# Side-chain replacements in a minibinder against zebrafish EEF1A lysine methyltransferase 1

The target was EEF1A lysine methyltransferase 1 from the zebrafish, Danio rerio. Its binding site consisted mostly of loops, which presented aromatic rings, acidic side chains and exposed backbone to a helical minibinder of 70 residues. All structures and binding effects here were computed, not measured in experiments.

Target sequence: MSQFWYSEETASRLAEELLQQAGEHGRIACLSAPSVYQKLKQLESVRSDGVSAVLLEFDRRFAAYGDEFVFYDYNNPLCLPEDLLPQSFDIVIADPPYLSEECLSKVTLTVKHLTKGKILLCTGAIMEEHAGKLLDLKMCSFLPRHNHNLANEFRCYVNYESRLLS

Starting binder sequence: SEEEERREARRQIRELLAEYVREFPDSPAAKKALALAQAGKYDELIAYAAQPKDPDEYHIYRIVSYVLFV

Predicted complex (target, then binder):
Amino acid sequence: MSQFWYSEETASRLAEELLQQAGEHGRIACLSAPSVYQKLKQLESVRSDGVSAVLLEFDRRFAAYGDEFVFYDYNNPLCLPEDLLPQSFDIVIADPPYLSEECLSKVTLTVKHLTKGKILLCTGAIMEEHAGKLLDLKMCSFLPRHNHNLANEFRCYVNYESRLLS
Amino acid sequence: SEEEERREARRQIRELLAEYVREFPDSPAAKKALALAQAGKYDELIAYAAQPKDPDEYHIYRIVSYVLFV
Repeated sequence: MSQFWYSEETASRLAEELLQQAGEHGRIACLSAPSVYQKLKQLESVRSDGVSAVLLEFDRRFAAYGDEFVFYDYNNPLCLPEDLLPQSFDIVIADPPYLSEECLSKVTLTVKHLTKGKILLCTGAIMEEHAGKLLDLKMCSFLPRHNHNLANEFRCYVNYESRLLS
Repeated sequence: SEEEERREARRQIRELLAEYVREFPDSPAAKKALALAQAGKYDELIAYAAQPKDPDEYHIYRIVSYVLFV
């Protein structure tokens, strides 16, 4: 499992971006992005900013994180616990588990439900047109990397101004 | 070239699935996915993984998508 996660350097850069955008006492939703969520938890031990994060993930083995874990199946994108109130997250990071228009379309419904406005999408470069059409996102110059050099190239896409990812 | 990228992706998926089986040797889903890849049945691998019923199938399809959807 860890062999397909983001590299340490990429996870750190994404976590730092999320912390900057969420701000003091902000809320972050990590949609299908457990390596980023794990980095946020690692940083929690040395932070005092009061930022909280939720991991939405299909693999129930992540329930070990306790109350911050939410089971998530992109095929039921709005089937969420009632306490995940609409537009209650300062930023949502999404790493759709499958590189298809269908998956991104469904994940889009979840992302739009959760975010107050800011979106960080990390997905294949081949998805650029769909990211623009569905979520009005623009590609960052930062190139995310995984622990393995995957055949598909990945990109970050945002709908806000980012210093760390541009 | 597109053909070279596809060949490399197919080689990579066999390596990654073999690694997954070594990490989770009791996973029937991982063994089936590896067998399909080793047999060169990549369309069947994609179809098998597309309807995940458990965490291993979910992760396998994610790997397949990240590597084979070029």

Helices 1 and 4 of the binder supplied most of the starting interface. Each mutant was compared with the parent sequence, meaning the best design up to that point. Residues belong to the binder unless marked as the target's.

## Helix 4 and the C-terminal tail

The replacement Y61W, in helix 4, left predicted affinity about unchanged. Tyrosine and tryptophan both rested against target Y98, so the larger ring apparently added little. The starting design remained the parent sequence.

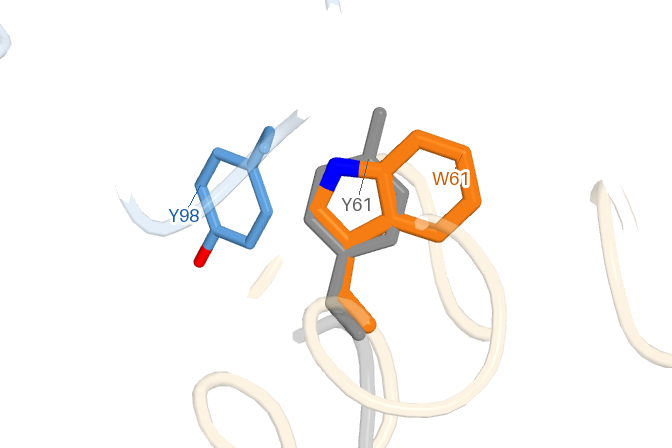
Y61W beside target Y98, with the old side chain in gray, the new one in orange and the target in blue. Throughout, dashed lines are the polar contacts of just the one model drawn; the text goes by what most predictions agree on, which may be fewer bonds.

The mutant combining E19N in helix 1 with P55Q and D56W in helix 4 was, in short, predicted to be far worse. W56 lay against target R61 but could not form the salt bridge that aspartate had made. N19 scarcely reached target Q3, while Q55 stayed against target D59. Losing the charge pair may have mattered, though the three effects could not be separated. None was kept.

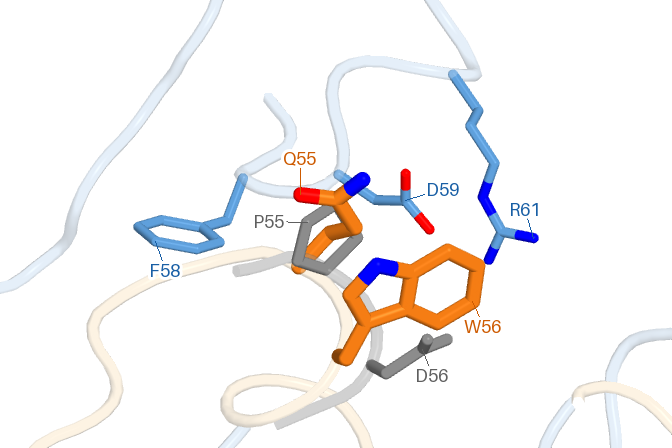
P55Q and D56W with target F58, D59 and R61.

Predicted affinity for the F69G mutant went up, and it became the parent sequence. In the tail after helix 4, F69 had leaned on target L99 and hydrogen-bonded through its backbone to target N152. Glycine only grazed these residues and target I126. Fewer contacts did not explain a gain, but a small, flexible residue may have let the tail settle with less strain.

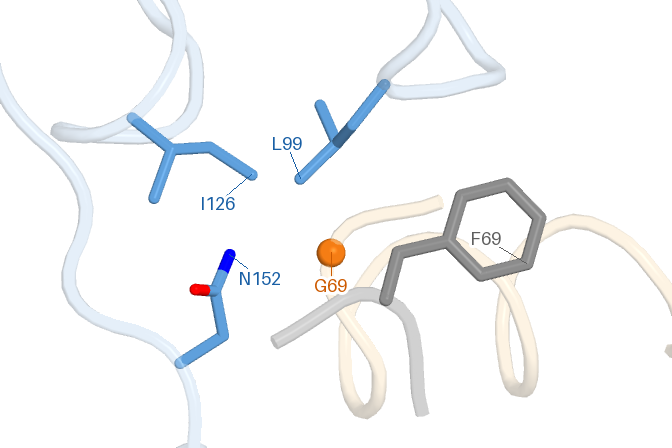
F69G near target L99, I126 and N152.

Together, F24N, A50K and I63M were computed to be slightly favorable, and all three were carried forward. Loop residue 24 lost its contact with target M1, K50 in helix 3 brushed target Y74, and M63 in helix 4 met target F4 as isoleucine had. Methionine is flexible and can adapt to an aromatic face, but no single replacement could take the credit.

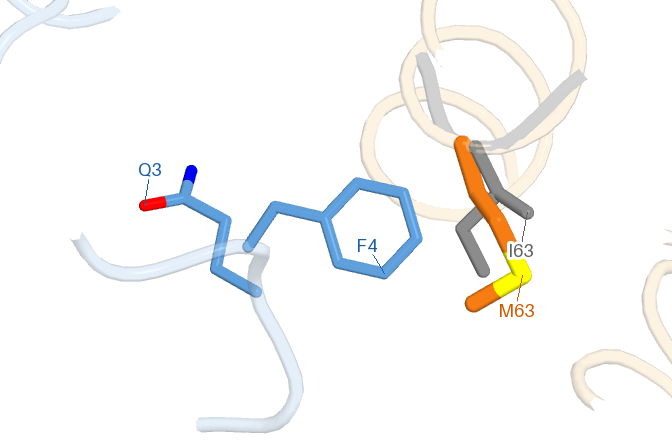
I63M beside target Q3 and F4.

Modelled binding strength for the G69Q mutant was lower than for the parent sequence, so glycine stayed. Glutamine made fuller contact with target I126 and N152, while Q12 lost its contact with target L150 and Y58 parted from target E57. As with phenylalanine, a sizeable side chain here seemed to cost more than it contributed.

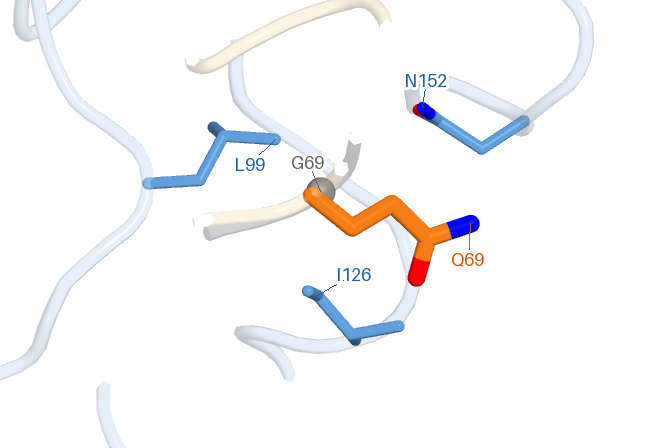
G69Q with target L99, I126 and N152.

## Helix 1 and its neighbors at the interface

Combining Q12T, D54Y and M63Y lowered predicted affinity sharply, and the set was dropped. From helix 1, Q12 had hydrogen-bonded to the backbone of target N149 and A151; threonine, being shorter, made neither bond. Loop residue 54 remained at the fringe of target F58, and Y63 kept target F4 while adding a hydrogen bond to target Q3. The loss of glutamine's reach was a plausible cause, though not an isolated one.

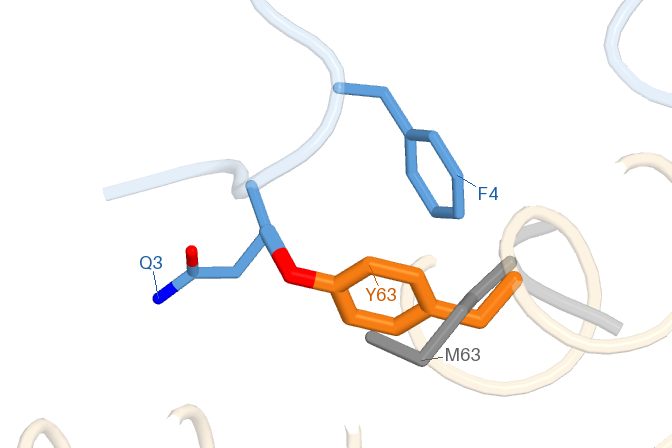
M63Y beside target Q3 and F4.

The computed verdict on A9R was slightly better, and it joined the parent sequence. In helix 1, alanine had hardly reached target A151, whereas arginine lay against target N152. The longer side chain probably helped by spanning the gap to this loop, since no salt bridge appeared.

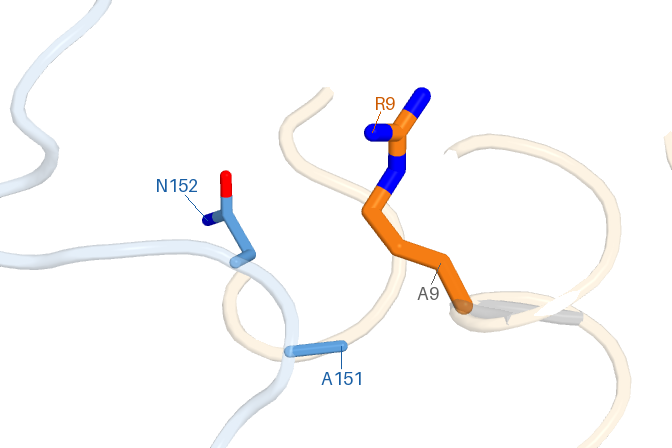
A9R near target A151 and N152.

Predicted affinity for the Y20E mutant stayed about the same. Tyrosine at this helix 1 position had no lasting contact with the target, while glutamate touched target M1 and hydrogen-bonded to its backbone. Chain ends are often mobile, which may explain why the new bond counted for little. The parent sequence was unchanged.

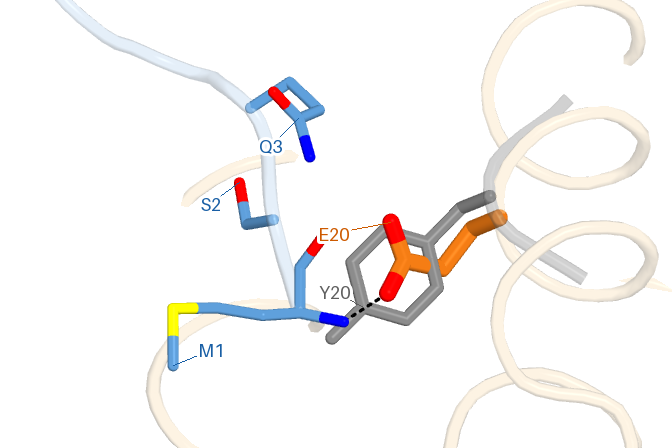
Y20E with target M1, S2 and Q3.

The set Q12R, P55D and V70N was strongly unfavorable in the predictions and was not retained. R12 kept the bond to the backbone of target N149 but lost target A151 and L150. D55 placed a negative charge close to target D59, where repulsion would be expected. In the tail, N70 gained a hydrogen bond to the backbone of target L99. Either of the first two changes could have driven the decline.

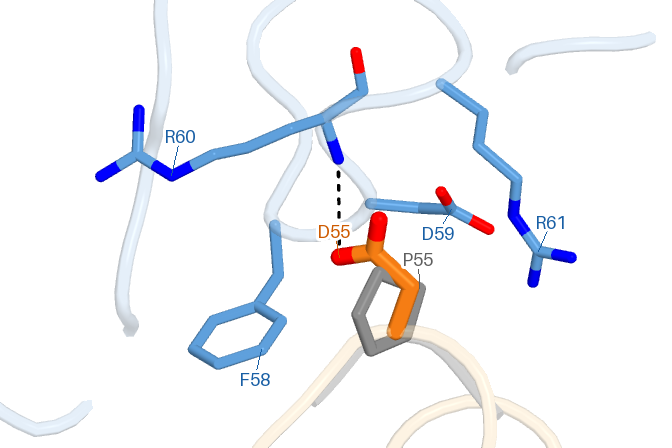
P55D among target F58, D59, R60 and R61.

## Helix 4 against the acidic and proline-bearing loops

Expected binding strength for the mutant carrying Q38E, P55A and H59Q was about level with the parent sequence, which stayed in place. Position 38, in helix 2, made no persistent target contact in either form. A55 still sat against target D59, and Q59 preserved histidine's hydrogen bond to that aspartate. A small neutral residue and another hydrogen-bond donor thus appeared to be adequate substitutes.

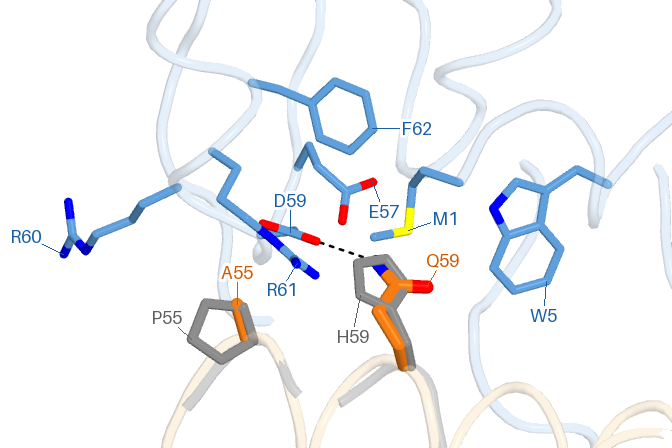
H59Q and P55A with target residues including M1, W5, E57, D59 and R61.

The single replacement Y66L lowered predicted affinity and was set aside. Leucine retained hydrophobic contact with target F4, L99 and F154. However, it lost tyrosine's packing against target P97, along with hydrogen bonds to the target D95 side chain and the backbone of target D95 and P96. This pocket seemed to need both a ring and a polar tip, which leucine lacks.

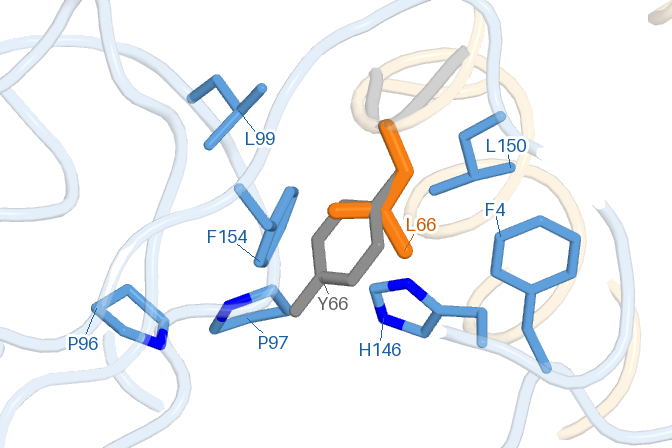
Y66L among target F4, P96, P97, L99 and F154.

The pair Y58H and S65L could be summed up as far worse by prediction, and neither was kept. Y58 had fitted against target E57, F58 and P97; the smaller histidine met target F58 and D59 instead, while binder P55 and H59 lost their hold on target D59. L65 still touched target Y98 but lacked serine's hydroxyl, which had bonded to the backbone of target L99. Either disruption, or both, could have been responsible.

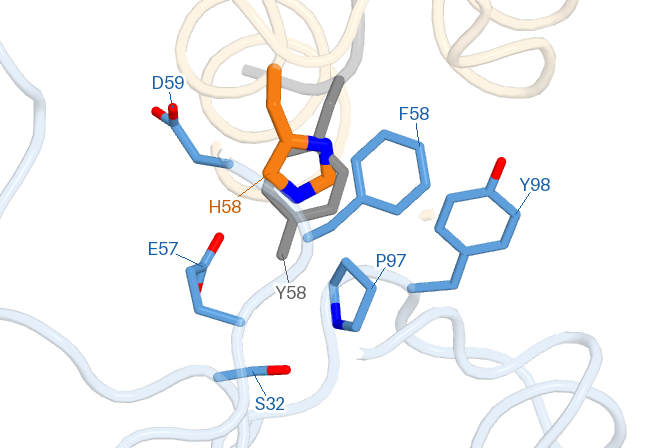
Y58H with target E57, F58, D59 and P97.

## Helix 1 and the rim of the site

Predicted affinity went down for the mutant with Q12T, M63L and V70K, leaving the parent sequence as it was. Threonine again gave up the bonds to the backbone of target N149 and A151. L63 met target Q3, where methionine had no stable contact in this parent, and K70, like valine, only skimmed the target. A second decline involving Q12T strengthened the case for glutamine without proving it.

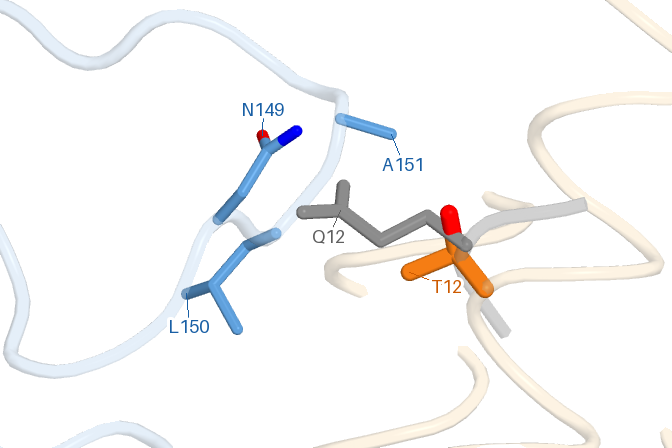
Q12T beside target N149, L150 and A151.

Y20E with Y61G was modelled as slightly favorable, and both were adopted. E20 held no steady contact this time. Glycine largely withdrew from target Y98, which instead gained a hydrogen bond with the backbone of A49 and contact with K50. Because Y20E alone had been neutral on the same parent, removing the ring may have helped by giving helix 3 access to target Y98, although Y61G was never tested alone.

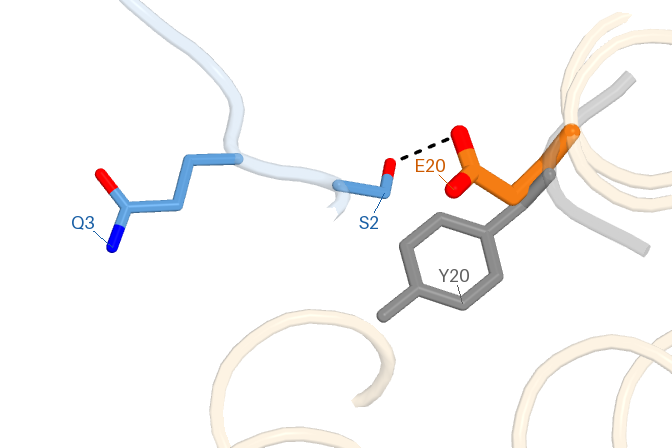
Y20E near target S2 and Q3.

## The whole interface

The best design overall carried A9R, Y20E, F24N, A50K, Y61G, I63M and F69G. It was predicted to be far better than the start, and its interface was modelled with confidence.

Final binder sequence: SEEEERRERRRQIRELLAEEVRENPDSPAAKKALALAQAGKYDELIAYAKQPKDPDEYHIGRMVSYVLGV

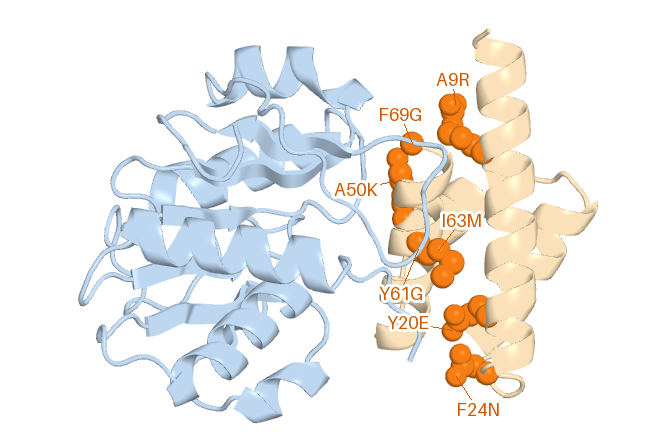
The final complex, with the target in pale blue, the binder in pale orange and side chains that differ from the start as orange spheres.

The predictions favored a helix 4 that combined aromatic packing with hydrogen bonds. The clearest case was tyrosine at 66, against target D95, P96 and P97. Tyrosine at 58 and serine at 65 were supported only as a pair. R62, which formed salt bridges with target E57 and D95, looked central but was never replaced. Near target D59 and R61, the better designs had a small neutral residue at 55, aspartate at 56 and a hydrogen-bond donor at 59.

On helix 1, the predictions favored glutamine at 12 to engage the backbone of target N149 and A151, with a slight benefit from the reach of arginine at 9. Hydrophobic L16, M63 and V67 covered target F4 in the final model. Glycine was preferred at 69 and, less certainly, at 61.

The computed results argued against bulk at 69 and leucine at 66. More tentatively, because these came in combinations, they argued against a negative charge at 55 and against giving up the polar bonds made from 12, 56 and 65.